Binding a thioesterase superfamily protein with a minibinder

This site on a thioesterase superfamily protein from Nitratidesulfovibrio poses a mixed chemical problem. Nonpolar side chains lie among arginines, lysine and exposed backbone, so a binder must cover an oily surface without stranding the polar groups beside it. All structures and binding outcomes here come from computation rather than measurement.

Target sequence: MEHVRRFIAERDMFARHLGIEITEAARGYARAVMPLDAHHRNGVGMAHGGAIFAVADLAFAVACNTRGRVSVNLNTSISFLAPGKRGPLTAEAREISAARRVATYEIRITDGEGTLIAICQATAYSKDQPVPGMDSAGKSRSAD

Starting binder, 64 residues: DSEEDAADLAKLSPAQLARLRQVDEMFDELKSGPKGNEKTYEQVFIAFLFNDQFKVAELRALLQ

Predicted complex (target, then binder):
Amino acid sequence: MEHVRRFIAERDMFARHLGIEITEAARGYARAVMPLDAHHRNGVGMAHGGAIFAVADLAFAVACNTRGRVSVNLNTSISFLAPGKRGPLTAEAREISAARRVATYEIRITDGEGTLIAICQATAYSKDQPVPGMDSAGKSRSAD
Amino acid sequence: DSEEDAADLAKLSPAQLARLRQVDEMFDELKSGPKGNEKTYEQVFIAFLFNDQFKVAELRALLQ
């Protein structure tokens, strides 16, 4: 899990710019946290829909790659349920259905008061190849 | 395997299938082509993971 988290964190400059951190990763699961500062807010002072999607997308990217095989997004839909008033924002991505080549993830986004502000459904497509660098690191990633 | 794969793919929309075919094209060409190496493999994975369509196009040209 730590390898996948580091691999993505080192390379996602937009997530880094937004201050998104992965706080947990486990098989088929990840949690991301993002502050809600001025540059994350829309014209009426609430969480920007693009920022909400960004924290959800990073959580999904990590979660769907926790099973050892390369997984990429086929599509994501987002429903905005309430305004995000207070930070931080927390996104939790969970595998809710899996088959050999495709899996469905639900991503729930809450604000700092615990309000569910958005929900995503995303489809992951898995190849047979391992996540880059898993064997080259010579370490078991599932123990981390 | 092929029966299980067919059931998986039958649930996908036309847009999802189009993206799936794009992913397969790039990853399968890496497996069979002389330019497939660990660094190029990482770049293709990153490009799809972060939805960088300009990078996908650049890598596709490189692999031809």
């Amino acid at each position: 899990m730590e390898h996948v988290r580091r691999f993505i964190a080192e390379r996602d400059m937009f997530a880094r710019h937004l201050g998104i951190e992965i706080t947990e990763a486990a098989r088929g699961y990840a949690r991301a946290v993002m502050p809600l500062d001025a540059h994350h807010r829309n014209g009426v002072g609430m969480a920007h829909g693009g920022a909400i999607f960004a924290v959800a997308d990073l959580a999904f990217a990590v979660a769907c790659n926790t099973r050892g095989r390369v997984s990429v997004n086929l599509n994501t839909s987002i429903s905005f349920l309430a305004p995000g008033k207070r930070g931080p924002l927390t996104a939790e991505a969970r595998e809710i259905s899996a088959a050999r080549r495709v899996a469905t993830y639900e991503i729930r986004i809450t604000d700092g008061e615990g309000t569910l502000i958005a929900i995503c459904q995303a489809t992951a497509y898995s190849k047979d190849q391992p996540v880059p660098g898993m064997d080259s690191a010579g370490k078991s990633r599932s123990a981390d | 395997d092929s029966e299980e794969d067919a059931a998986d793919l039958a649930k996908l929309s036309p847009a999802q299938l189009a993206r799936l075919r794009q992913v397969d094209e790039m990853f399968d060409e890496l497996k069979s082509g002389p330019k497939g190496n660990e660094k190029t493999y990482e770049q293709v994975f990153i490009a799809f993971l972060f939805n960088d369509q300009f990078k996908v196009a650049e890598l596709r040209a490189l692999l031809q």

The binder's first helix meets the target loop carrying R100 and R101, its second crosses the strands around target L74 and Y125, and its third reaches target F7, R11 and P132. Substitutions always refer to the binder, and each round is compared with the current lead, initially the starting design.

Problem: Do R19Y and F45R reduce how well the binder holds the target?

Solution: Yes, the predicted hold is reduced. Binder R19 hydrogen-bonds to the target's N73 backbone, while binder F45 nestles among target F7, V70, V72 and P132. The variant cannot be placed reliably, but arginine plausibly suits that nonpolar patch poorly.

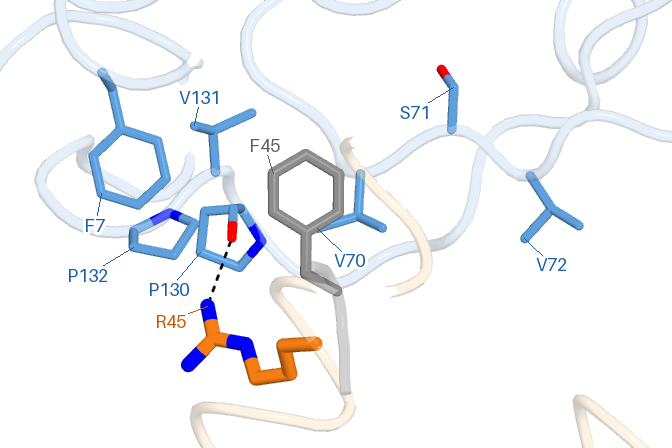
F45R near target F7, V70, V72 and P132, with the old side chain gray, the new one orange and target residues blue. Here and below, any dashes link polar atoms that lie close in one sampled model; the description keeps to bonds found in a majority of the models.

Problem: Do E42K and I46V undermine what the current lead does well?

Solution: Yes, predicted binding weakens. Binder E42 forms a salt bridge with target R11, and binder I46 rests against target F7 and R11. No dependable pose emerges, though lysine may repel the arginine and valine offers less surface.

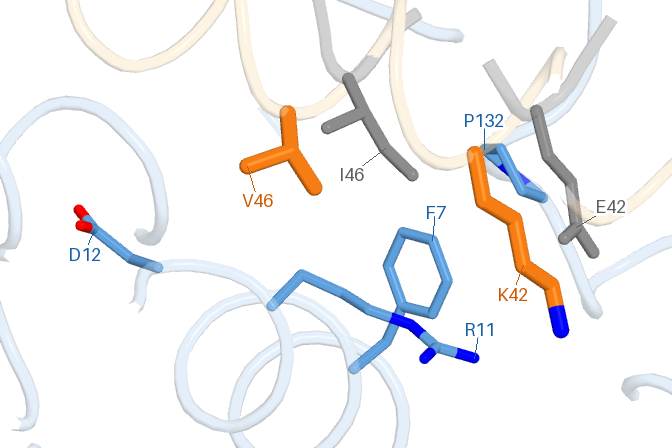
E42K and I46V beside target F7, R11, D12 and P132.

Problem: Evaluate the effect of D8E and I46L on affinity.

Solution: Predicted affinity increases, and this variant becomes the current lead. Binder D8 hydrogen-bonds to the backbone of target R100 and R101; the longer glutamate bonds to that of R101 and V102 and lies against A99 and R101. Binder L46 still touches target F7 and R11, although binder E42 loses its salt bridge. Either substitution could supply the gain.

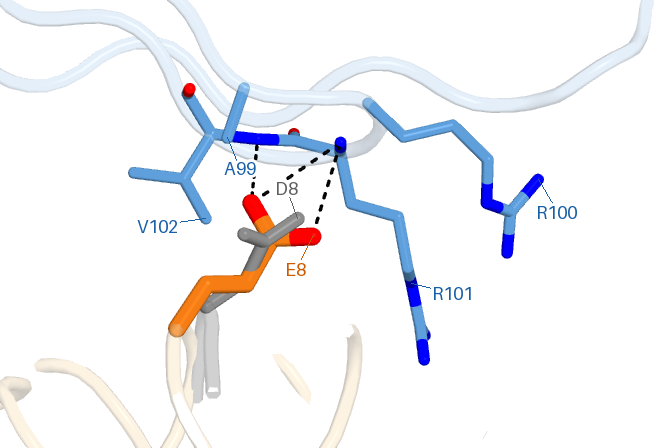
D8E beside target A99, R100, R101 and V102.

Problem: Is the variant with L49I and F50R expected to keep, gain or lose binding?

Solution: It is likely to lose binding. Binder I49 keeps target I8 but gives up A61. Binder R50 leaves target I8 and R11 to form salt bridges with D12 and D57, which apparently cannot repay the lost packing.

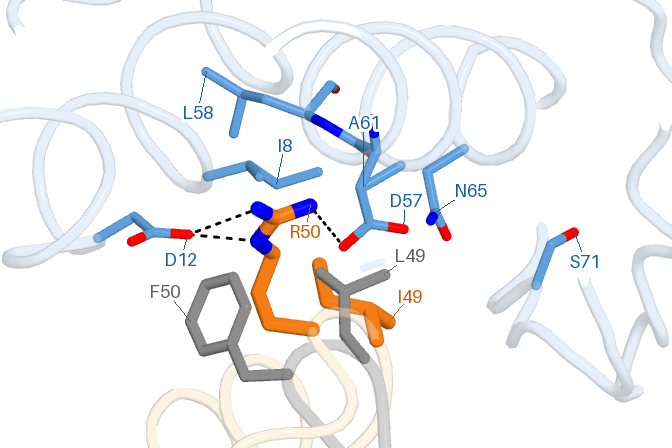
L49I and F50R among target I8, D12, D57 and A61.

Problem: True or false: Q43E and F45Y would cost some binding.

Solution: False; predicted binding is retained, and the current lead stands. Binder position 43 has no stable target contact either way. Tyrosine at 45 keeps much of the ring's packing and hydrogen-bonds to target N65, but trades target V72 for V131.

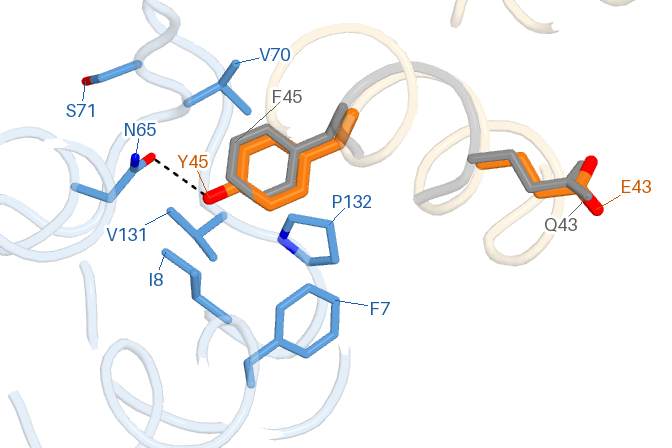
F45Y and Q43E, with target F7, N65, V70 and P132.

Problem: Before E8L and D24H go on the order sheet, do they hurt binding?

Solution: Yes, predicted binding suffers badly. Binder E8 hydrogen-bonds to target backbone, while binder D24 pairs with target R101 and K127 and hydrogen-bonds to Y125. The new pose is uncertain, but removing both acids probably spoils the match to this basic region.

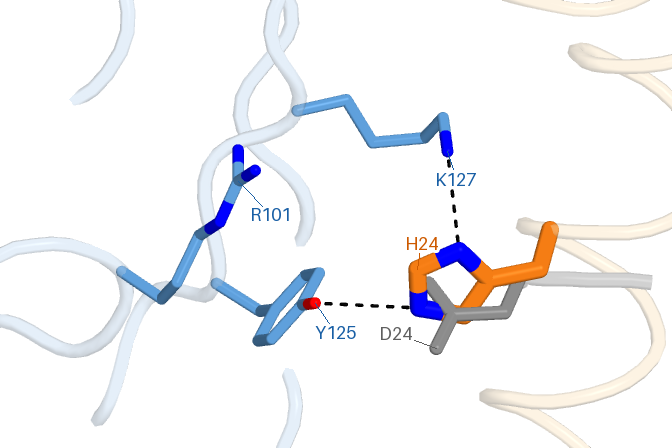
D24H beside target R101, Y125 and K127.

Problem: Do L20V and G36P loosen the binder's hold?

Solution: No, the modelled hold is about the same, and the pair is set aside. Though smaller than leucine, binder V20 still reaches target L74 and Y125. Binder position 36 lies in a loop and engages the target in neither version.

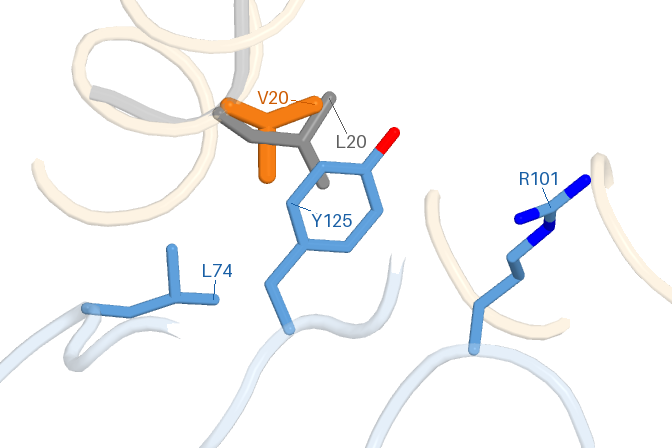
L20V near target L74, R101 and Y125.

Problem: Do D5Y and V23L undermine the current lead?

Solution: Yes, computed binding falls. Binder Y5 exchanges a salt bridge with target R100 for packing against Y125. Binder L23 keeps target Y125 and K127 but loses V72. The missing charge, the altered shape or both may be responsible.

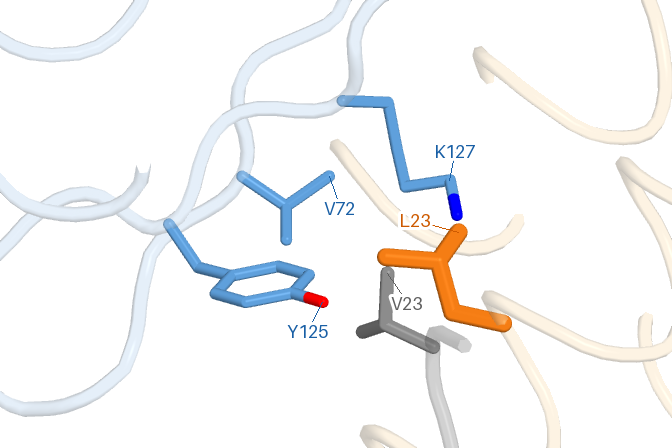
V23L beside target V72, Y125 and K127.

Problem: Evaluate how Q16L and L46Y affect affinity.

Solution: Predicted affinity decreases sharply. Binder Q16 hydrogen-bonds to target N75 and T123, which leucine's side chain cannot do. Tyrosine at binder position 46 may crowd target F7 and R11, although there is no trustworthy pose to check.

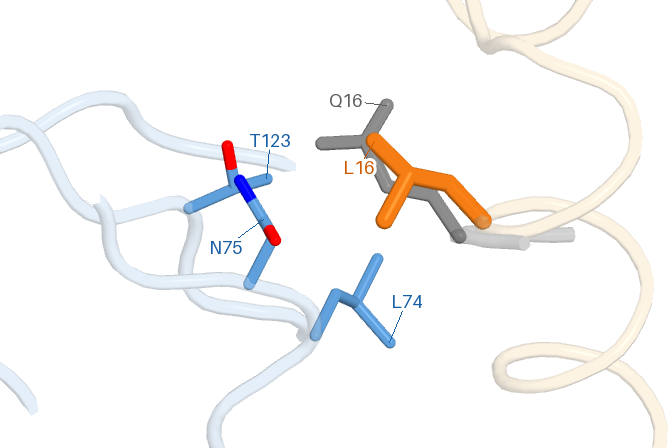
Q16L beside target L74, N75 and T123.

Problem: Should R19F with F45L keep, gain or lose binding?

Solution: A large loss is predicted, with no clear binding geometry. Phenylalanine cannot reproduce binder R19's hydrogen bond to the target's N73 backbone. Leucine at binder position 45 stays nonpolar but may underfill the space among target F7, V70 and P132.

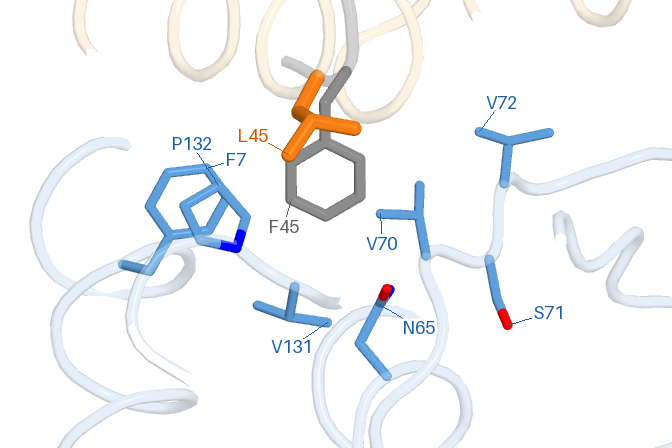
F45L among target F7, N65, V70, V72 and P132.

Problem: True or false: L20I and F50Y would sacrifice some binding.

Solution: False; computed binding is about level, so the current lead stays. Binder I20 preserves packing against target L74 and Y125. Binder Y50 adds hydrogen bonds to the backbone of target I8 and D12, perhaps offset by losses elsewhere, including binder D24's salt bridge to target R101.

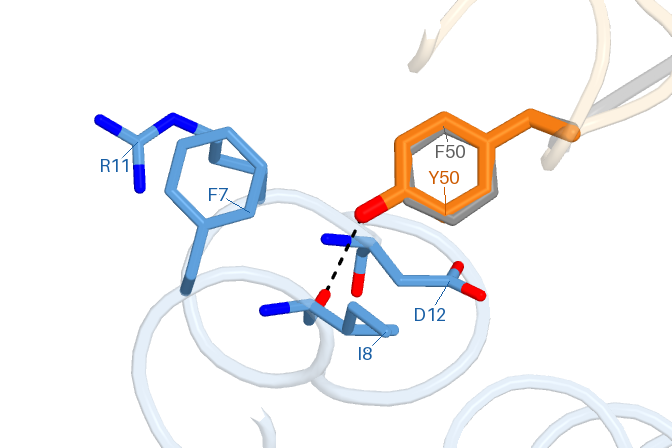
F50Y beside target F7, I8, R11 and D12.

Problem: Would ordering the binder with D1S and L20V hurt binding?

Solution: No, the pair is predicted to help, and both join the current lead. Binder position 1 makes no lasting target contact, and binder V20 keeps target L74 and Y125. Binder E8 now leans on target R100, and binder L9 on target Y125, while some other contacts lapse. Since L20V is neutral alongside G36P, the contacts leave this gain largely unexplained.

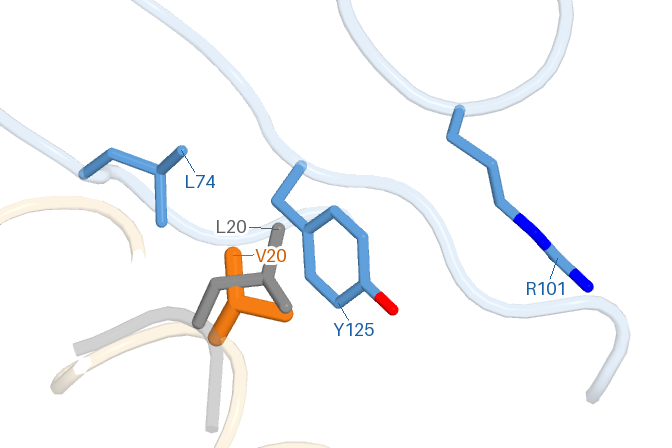
L20V with target L74, R101 and Y125.

Problem: Do R19P and F27R reduce the hold on the target?

Solution: Yes, the predicted hold is greatly reduced, and the pose is unresolved. Proline removes the side chain that bonds to target N73 and probably distorts the binder's second helix. Arginine replaces a ring lying against target V70 and K127, where it may meet charge repulsion.

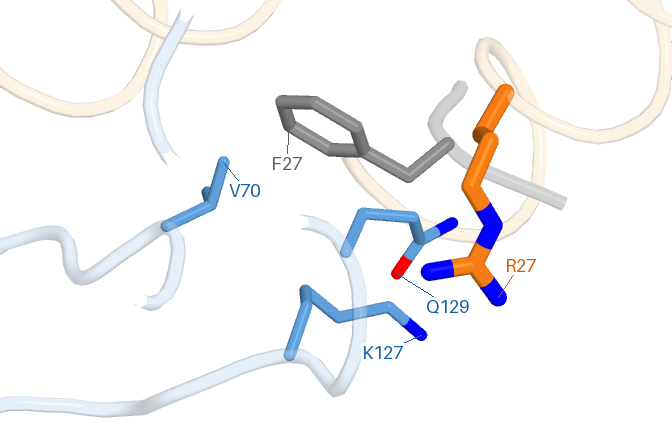
F27R laid onto the earlier design's pose, beside target V70, K127 and Q129.

Problem: Do V23H and E42L undermine the current lead's strengths?

Solution: Yes, severely, by prediction. Binder H23 gains a hydrogen bond to the target's N73 backbone but abandons Y125 and K127. Binder L42 keeps target P132 and loses F7. Together with the V23L round, this suggests that position 23 prefers compact valine, though neither round isolates it.

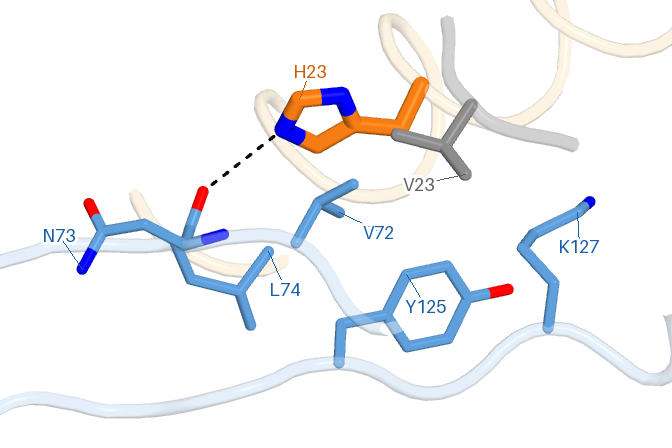
V23H among target V72, N73, Y125 and K127.

Problem: Evaluate the effect of D24E and Y41V on affinity.

Solution: Computed affinity decreases. Binder E24 keeps aspartate's partners and adds a salt bridge to target R101. Binder Y41, however, lies against target Q129 and P132 and hydrogen-bonds to the P130 backbone, whereas valine only grazes Q129. That loss plausibly outweighs the added contacts.

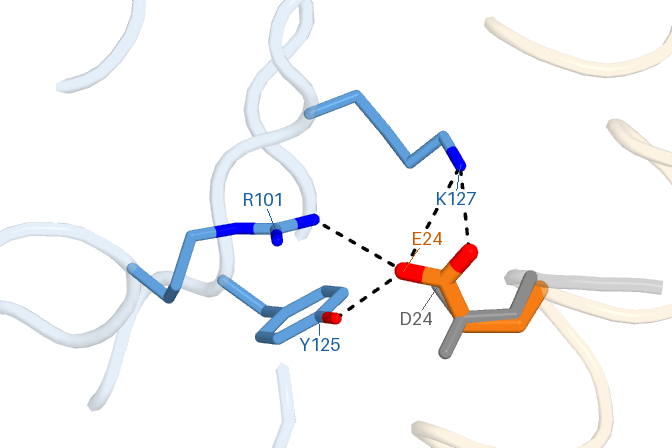
D24E beside target R101, Y125 and K127.

Problem: Is P34K with L46Q expected to keep, gain or lose binding?

Solution: It is expected to lose binding. Binder loop position 34 has no steady partner on the target. Binder Q46 hydrogen-bonds to the target's F7 backbone but stops packing against that residue, suggesting that a nonpolar side chain serves better here.

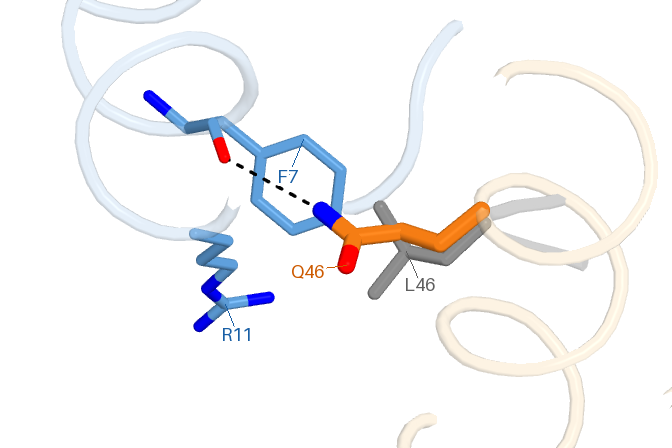
L46Q beside target F7 and R11.

Problem: True or false: E29L and F48L would cost some binding.

Solution: False; predicted binding improves, and both enter the current lead. Binder position 29 has no persistent target contact, and binder L48 merely brushes target V72, which phenylalanine packs against. The contacts do not explain the gain; an effect on the binder's own fold is possible.

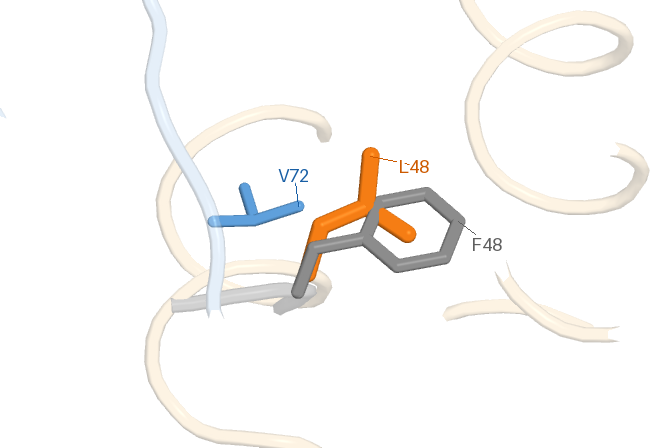
F48L beside target V72.

Problem: Before Y41H and F50G are ordered, do they hurt binding?

Solution: Yes, predicted binding suffers. Binder H41 loses tyrosine's contacts with target Q129, P130 and P132, and binder G50 gives up target R11 and D12. Glycine may also destabilize the third helix.

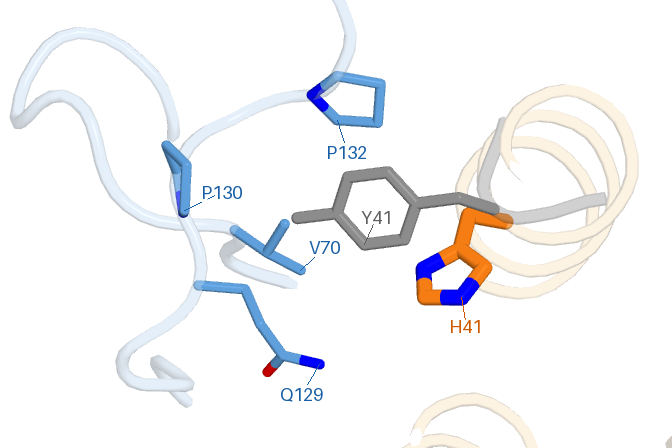
Y41H near target V70, Q129, P130 and P132.

Problem: Do D24P and Y41L weaken the binder's hold?

Solution: Yes, the modelled hold is far weaker, with no reliable placement. Proline removes the acid that engages target Y125 and K127 and may kink the second helix. Leucine lacks the hydroxyl that lets binder Y41 bond to the target's P130 backbone.

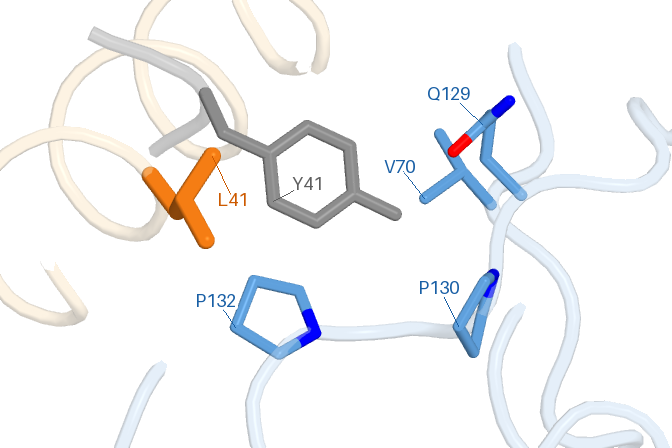
Y41L near target V70, Q129, P130 and P132.

The best design overall carries D1S, D8E, L20V, E29L, I46L and F48L. It is predicted to bind far better than the start, and its interface is modelled with confidence.

Final sequence: SSEEDAAELAKLSPAQLARVRQVDEMFDLLKSGPKGNEKTYEQVFLALLFNDQFKVAELRALLQ

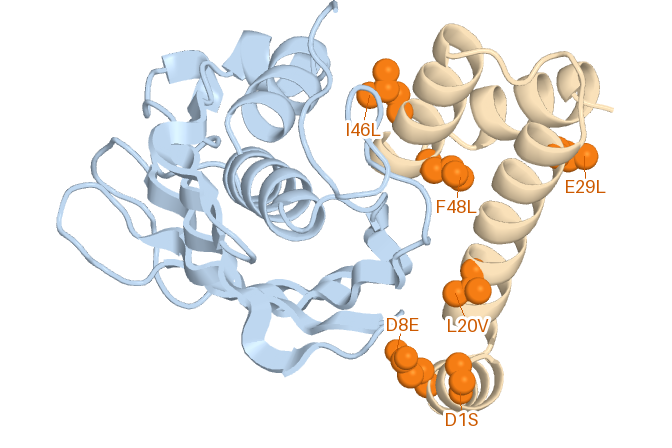
The final complex, with the target pale blue, the binder pale orange and side chains that differ from the start as orange spheres.

Because substitutions come in pairs, the preferences of single positions are inferences. Facing the target's basic residues, the predictions favor acids: binder D5 and E8 at target R100 and R101, and binder D24 at target K127. They also favor keeping the hydrogen bonds from binder Q16 to target N75 and from binder R19 to the target's N73 backbone.

Across target V72, L74 and Y125, they favor aliphatic side chains, with valine at binder position 23 and some latitude at 20. Rings suit binder position 27 against target V70, position 41 along the target's P130 loop, position 45 between target F7 and P132, and position 50 beside target R11. Tyrosine is preferred at 41 and tolerated at 45 and 50. Leucines at binder positions 46 and 49 cover target F7, I8 and A61.

The predictions disfavor stripping the interface acids, placing positive charge at binder positions 27, 42, 45 or 50, shrinking the rings at 41, 45 or 50, and putting proline within the second helix. They give little reason to trade established nonpolar packing for a new polar contact.